Engineer: The target is a DUF1797 family protein from Peribacillus: MSLEHAKTMLKTIKQYSNSEISLTFNDNRSTPILCVCYKGSYFEITNLRTSDIKTFNDVESTIVFIETELHDKVLHPSNC

The starting minibinder is: SLPGITITINPTGPMTPEVVNDISNFISSLVKQTPSFSSKLIKKILKKLKKIKKLKSKKKKKRGFKRILKIVAKVLN

Co-folded model of the target and the binder:
């Protein structure tokens, strides 16, 4: 999916924060890697493999972290 | 670009009208803002959201929302 789609989703989650919606970002094998939710004033990102939790105050920093975490995962070529 | 996503509803409490409205508004706002959604698909999704609000049980509402969110995620992926 595109970065613009992800950015729009995060903005919309923040706007409708009572929706209790979370986003799970998967790898190319559909394995859950990151879970993202909004906690009323910040985004919380949980690494589902390590259980690490990080927080970010805005959409832009949240997107940068997601991109970095998933881009740095050199697991396999993108074309199976 | 980013890998695919799954959109999940994880309510910690009851499916109050406020929660139901926020889920519905999240979906409607997201699809209206995203160029990848055709006007035909947007209208179909909005009609389904109206039907879900009329459902009697929170379990049926959750299931309806989950089905719509799978469609939305498929288009976004």
């Amino acid at each position: 999916m595109s970065l613009e789609h992800a950015k729009t989703m995060l903005k919309t989650i923040k706007q409708y924060s009572n929706s209790e919606i979370s986003l799970t970002f998967n790898d190319n094998r559909s394995t859950p890697i990151l879970c993202v939710c909004y906690k009323g004033s910040y985004f919380e990102i949980t690494n589902l493999r390590t259980s690490d939790i990080k927080t970010f105050n805005d959409v832009e920093s949240t997107i940068v972290f997601i991109e970095t975490e998933l881009h740095d995962k050199v697991l396999h070529p993108s074309n199976c | 670009s980013l890998p695919g996503i799954t959109i999940t509803i994880n309510p910690t409490g009851p499916m109050t009208p406020e929660v139901v409205n926020d889920i519905s508004n999240f979906i409607s706002s997201l699809v209206k803002q995203t160029p990848s959604f055709s006007s035909k698909l947007i209208k179909k999704i909005l009609k389904k959201l109206k039907k879900i609000k009329k459902l009697k049980s929170k379990k049926k509402k959750k299931r309806g929302f989950k089905r719509i969110l799978k469609i939305v995620a498929k288009v976004l992926n």

Analyst: All structures and outcomes here come from computation, not experiment.

Engineer: What does I9K/L30P do to the binder?

Analyst: It scores far below the starting design, our baseline. Loop residue I9 touched target I21, and L30, in the first helix, rested on target T8 and M9. No reliable complex is predicted. Proline may break the helix, but the lysine could also contribute.

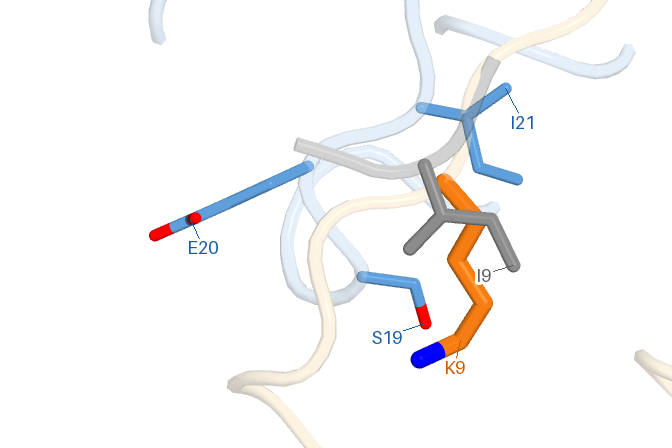
I9K near target S19, E20 and I21, with the old side chain gray, the new one orange and target residues blue. Dashes in these pictures mark polar contacts in a single prediction; the text counts only contacts that most of the models share.

Engineer: How about P3A/G4S/S29G/Q33N?

Analyst: It ranks about level with the baseline, which stays. A3 trades contact with target D27 for a backbone hydrogen bond to M1, and S4 adds bonds to target N26. In the helix, G29 lets go of target Y16 and N33 only grazes target T8, so gains and losses may cancel.

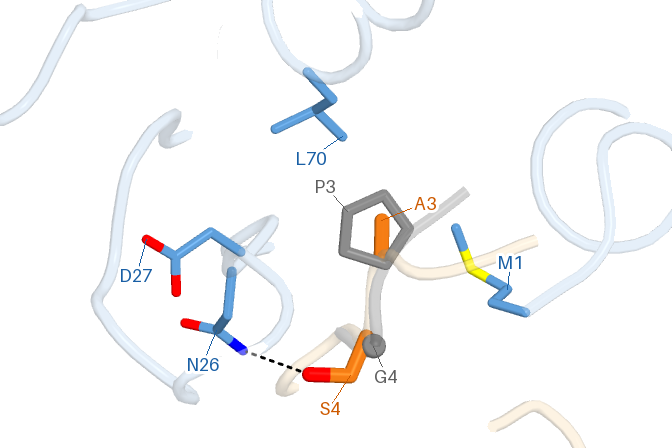
G4S and P3A beside target M1, N26 and D27.

Engineer: And G4S alone?

Analyst: Predicted affinity is essentially unchanged. This strand position already pairs with the backbone of target N26, and extra hydrogen bonding there brings no evident benefit.

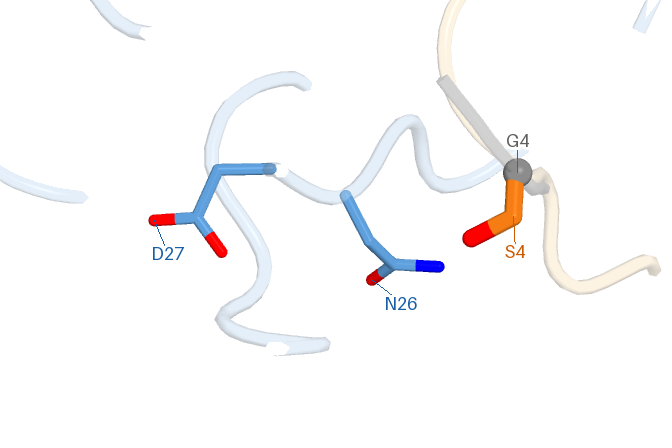
G4S with target N26 and D27.

Engineer: What happens with I23Y, in the first helix?

Analyst: The variant scores about the same. Tyrosine keeps the contact with target S19, bonds to its backbone and reaches target I21. However, binder D22 stops packing against target N18 and S19, possibly offsetting that.

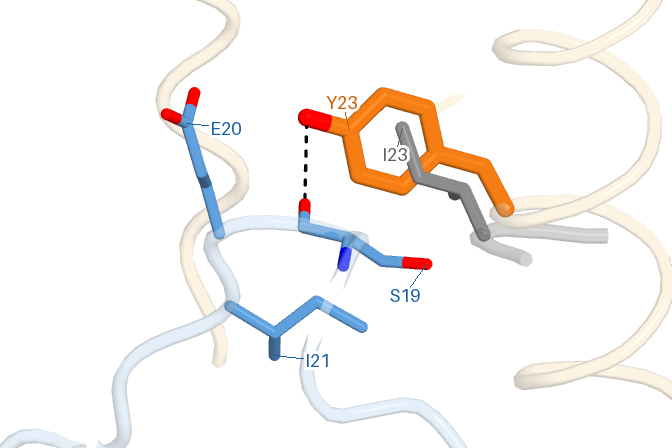
I23Y near target S19, E20 and I21.

Engineer: What about N10P, just past the strand?

Analyst: It is predicted to strengthen binding and becomes the baseline. A backbone hydrogen bond to target E20 gives way to packing against that residue. Proline cannot donate that bond, but its ring may hold the loop in a suitable shape.

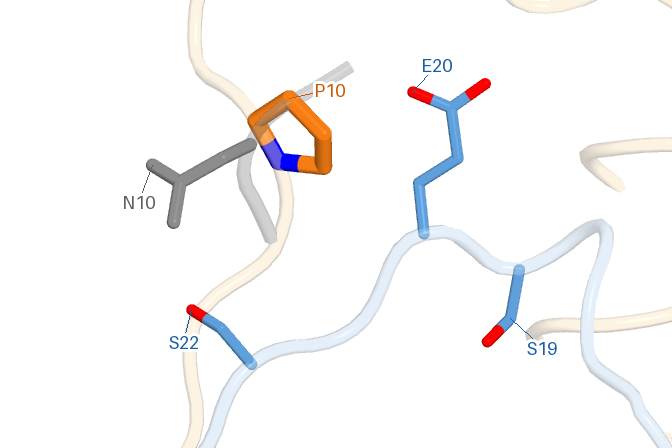
N10P beside target S19, E20 and S22.

Engineer: How does L2F fare, near the N-terminus?

Analyst: It ranks no differently, so leucine stays. L2 already lies against target L3, F25, I66 and E67. Phenylalanine additionally reaches target M1, S2, A6 and I63, so wider contact alone does not ensure a gain.

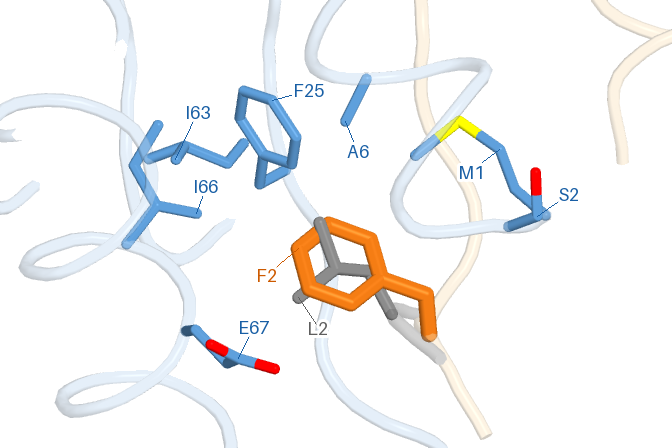
L2F among target M1, A6, F25, I63 and I66.

Engineer: What comes of I7E/I9V/F26V/L76N?

Analyst: Predicted affinity decreases sharply. E7 hardly reaches target L23, where isoleucine packed, and V9 makes no lasting contact. V26 loses target I13, while N76, in the third helix, withdraws from target H5 and M9. Smaller or polar groups probably cover this largely hydrophobic surface poorly.

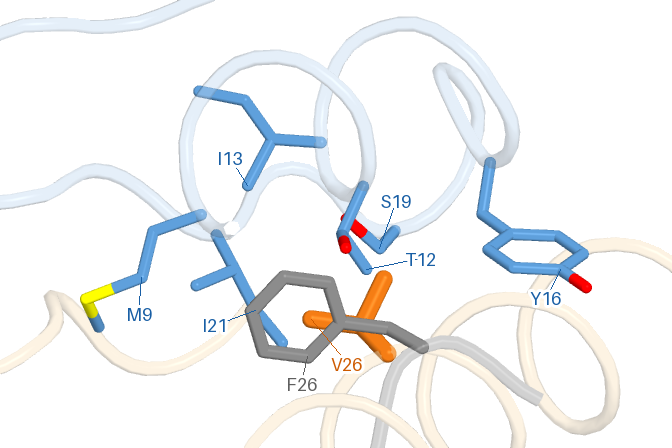
F26V with target T12, I13, Y16 and I21.

Engineer: And I7V/I23V/Q33N/S36F?

Analyst: That ranks worse. Both valines touch more of the target, but N33 loses target T8, and F36 rests against target H5 where serine made a hydrogen bond. Contacts at the binder's N-terminus also rearrange, leaving the cause unclear.

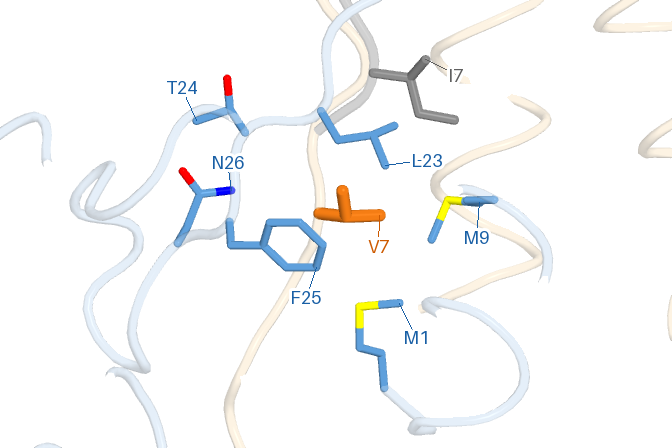
I7V near target M1, M9, L23 and F25, with the old binder overlaid on the new pose.

Engineer: What does L2R/I7R/N25Q/F26D give?

Analyst: It is expected to be a much weaker binder, with no dependable docked structure. Binder L2, I7 and F26 covered hydrophobic residues including target F25, L23 and I13, while N25 touched target Y16. Burying charges on that surface is probably costly.

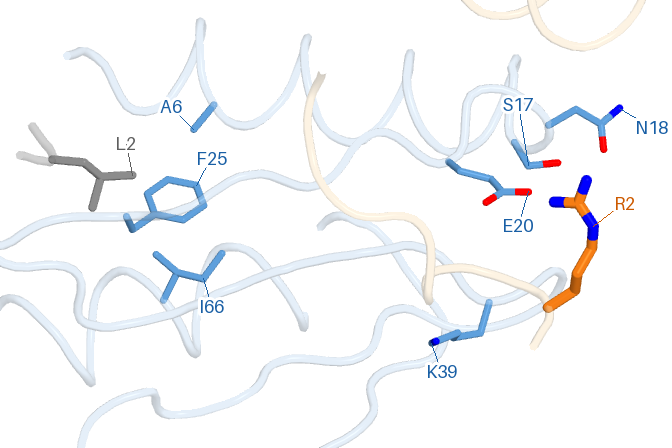
L2R with target residues including A6, F25 and I66, the variant overlaid on the earlier design's pose.

Engineer: How about P3N/I5V/V19Q/D22S?

Analyst: It scores above the baseline, and all four swaps carry forward. N3 keeps target D27 and picks up N28, while V5 adds target L23 to its hydrophobic neighbors. In the helix, V19 only brushed the target and D22 bonded to the backbone of target N18. Both replacements bond to the backbone of target S19, which may anchor the helix better, though no swap is isolated.

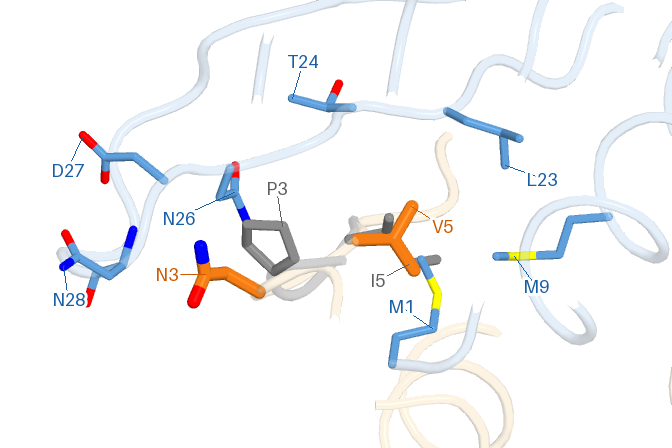
I5V and P3N near target M1, M9, L23, D27 and N28.

Engineer: What does L30K do?

Analyst: It is predicted to weaken binding greatly. Lysine still touches target M9 and hydrogen bonds to target T8 instead of packing against it. Binder V5 also loses target M9. The new bond apparently cannot repay putting a charge where leucine fitted.

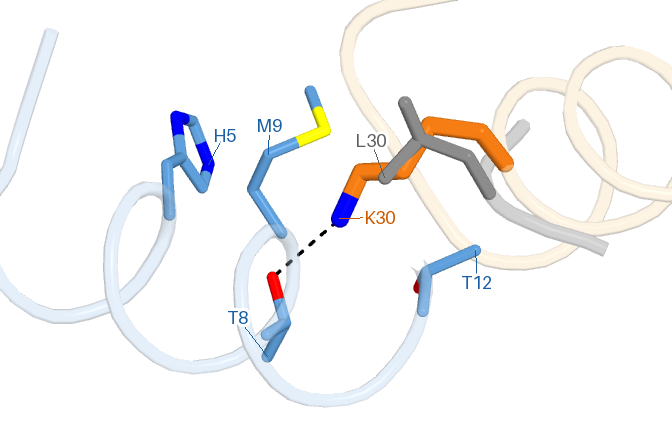
L30K beside target H5, T8, M9 and T12.

Engineer: And N3R/T6Y?

Analyst: The pair ranks far worse. R3 still touches target D27 and N28, and Y6 keeps its backbone pairing with target T24 while adding contact with N26. Binder Q19 stops packing against target S19, but these contacts hardly explain so large a drop.

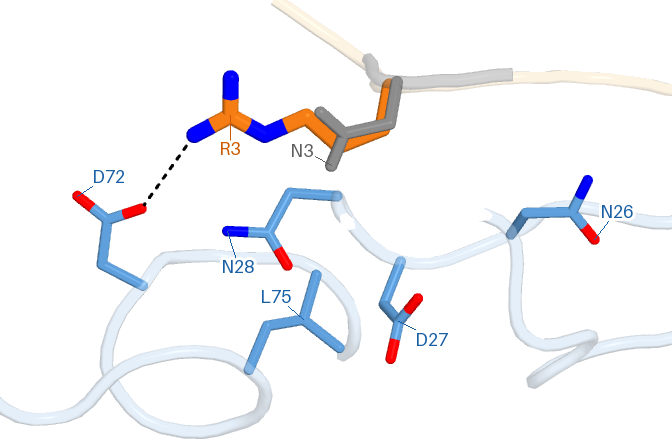
N3R near target N26, D27 and N28.

Engineer: What about G4E/T6L/F26S/S29L?

Analyst: It scores far below the baseline and cannot be placed on the target with confidence. Positions 4 and 6 paired with the target's strand, and S29 touched target Y16. Removing the F26 ring from target T12, I13, Y16 and I21 is a plausible cause, though not separable from the rest.

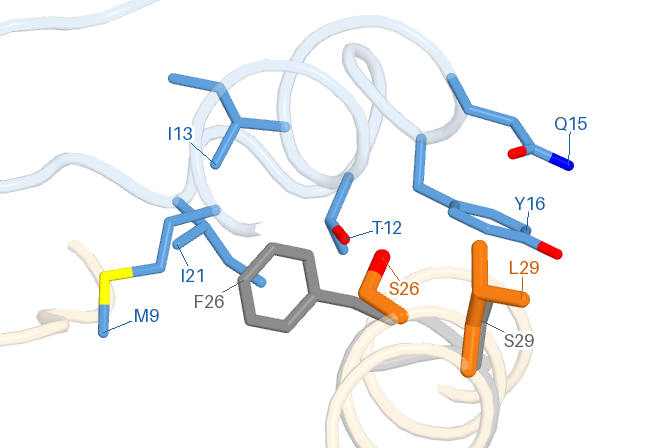
F26S and S29L with target T12, I13, Y16 and I21.

Engineer: How does I9L/P10N/F26I/T34L compare?

Analyst: Predicted affinity decreases. L9 shifts from target I21 to E20, N10 regains its backbone bond to target E20, I26 keeps the ring's partners, and L34 settles against target H5 and T8. Undoing the helpful proline may matter, as may binder Q19 losing target S19.

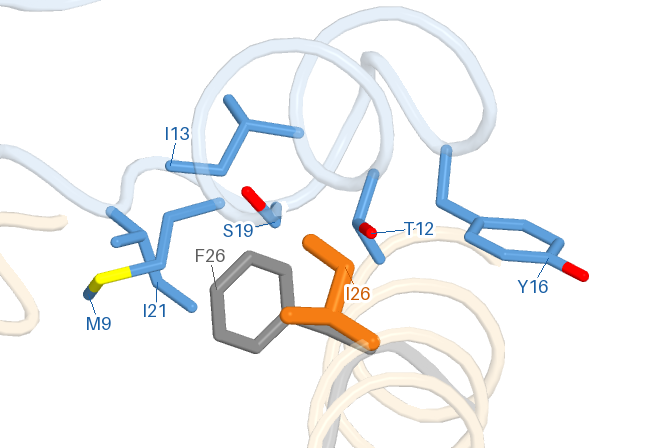
F26I among target T12, I13, Y16 and I21.

Engineer: What happens with L2G/T6A?

Analyst: It scores on a par with the baseline, which stays. G2 gives up leucine's hydrophobic contacts, and its backbone bonds to target S30 instead of M1. A6 still pairs with target T24, an interaction that needs only backbone.

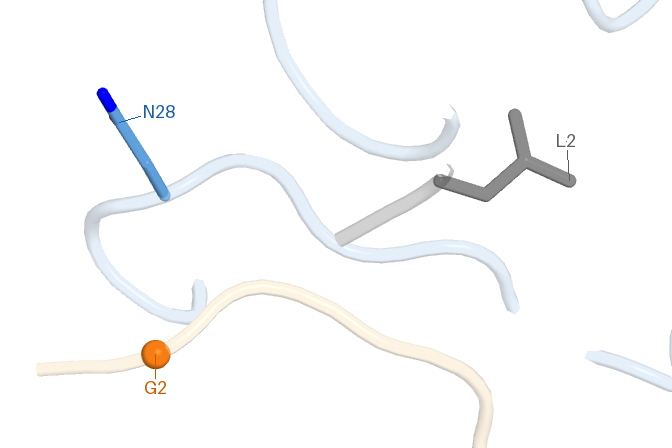
L2G with target N28, the old binder overlaid on the new pose.

Engineer: And G4S/S36K?

Analyst: This is expected to be a stronger binder and becomes the baseline. S4 adds hydrogen bonds to target N26, and loop residue K36 lies against target H5 where serine bonded to it. Binder S22 also gains a bond to the backbone of target Y16. G4S alone was neutral in an earlier background, so the gain may reflect K36 or the combination.

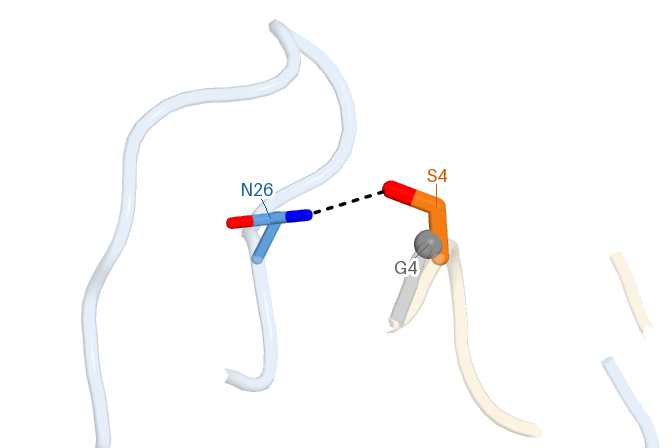
G4S beside target N26.

Engineer: What does S29W/L30F do?

Analyst: It ranks worse. Both larger side chains keep their partners and reach target T12, but binder V5 and L76 lose target M9, and Q33 loses target T8. The added bulk may push neighboring contacts apart.

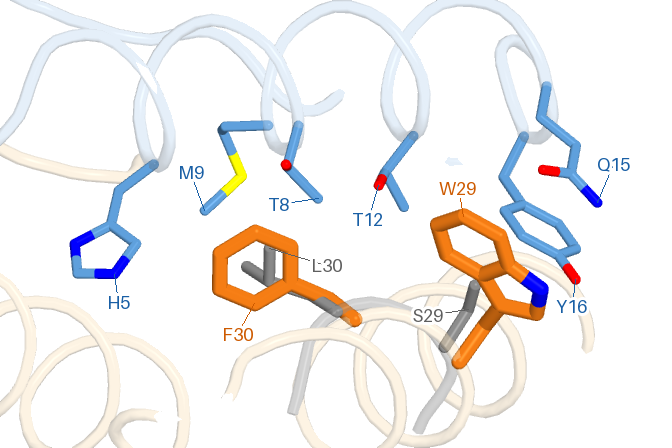
L30F and S29W near target T8, M9, T12 and Y16.

Engineer: How about S29D/K36A?

Analyst: Predicted affinity holds steady, so neither swap is kept. D29 adds a hydrogen bond to target Y16, while A36 scarcely reaches target H5, perhaps an even trade.

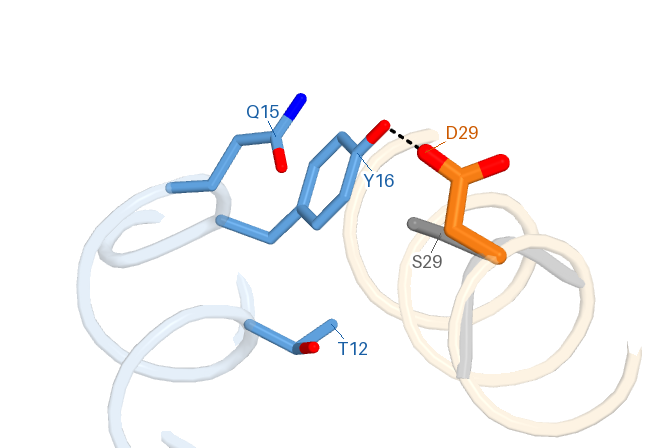
S29D with target T12, Q15 and Y16.

Engineer: Which design is best overall?

Analyst: The one carrying P3N/G4S/I5V/N10P/V19Q/D22S/S36K ranks far better than the start and has a confidently predicted interface: SLNSVTITIPPTGPMTPEQVNSISNFISSLVKQTPKFSSKLIKKILKKLKKIKKLKSKKKKKRGFKRILKIVAKVLN

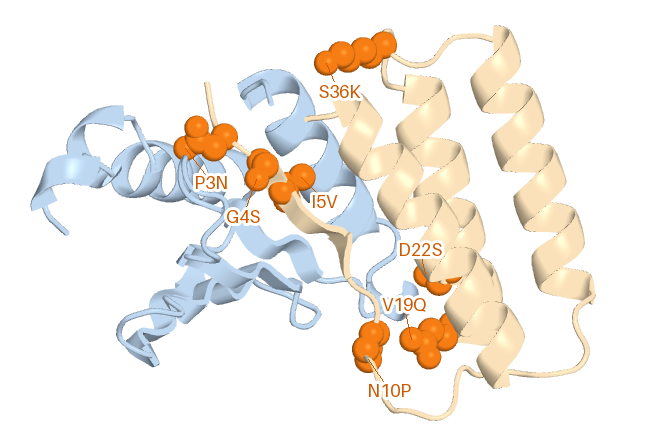
The final complex, with the target pale blue, the binder pale orange and side chains changed from the start as orange spheres.

Engineer: What does this target want from a binder?

Analyst: The predictions favor a strand whose positions 4, 6 and 8 pair with the backbone of target N26, T24 and S22. Beside it, hydrophobic binder residues V5, I7 and I9 cover target M9, I21, L23 and F25. The helices extend that cover, with F26 against target I13 and Y16, L30 against target T8 and M9, and L76 against target H5 and M9.

At the edges, they favor proline at binder position 10 and, as parts of combined swaps, neutral polar residues at 19 and 22 that bond to the target's loop backbone, plus serine at 4 with lysine at 36. Positions 2 and 23 tolerate some variation.

The clearest thing to avoid is lysine at binder position 30. Combined swaps also argue against proline or extra bulk there, charges at 7, and smaller or polar residues at 26.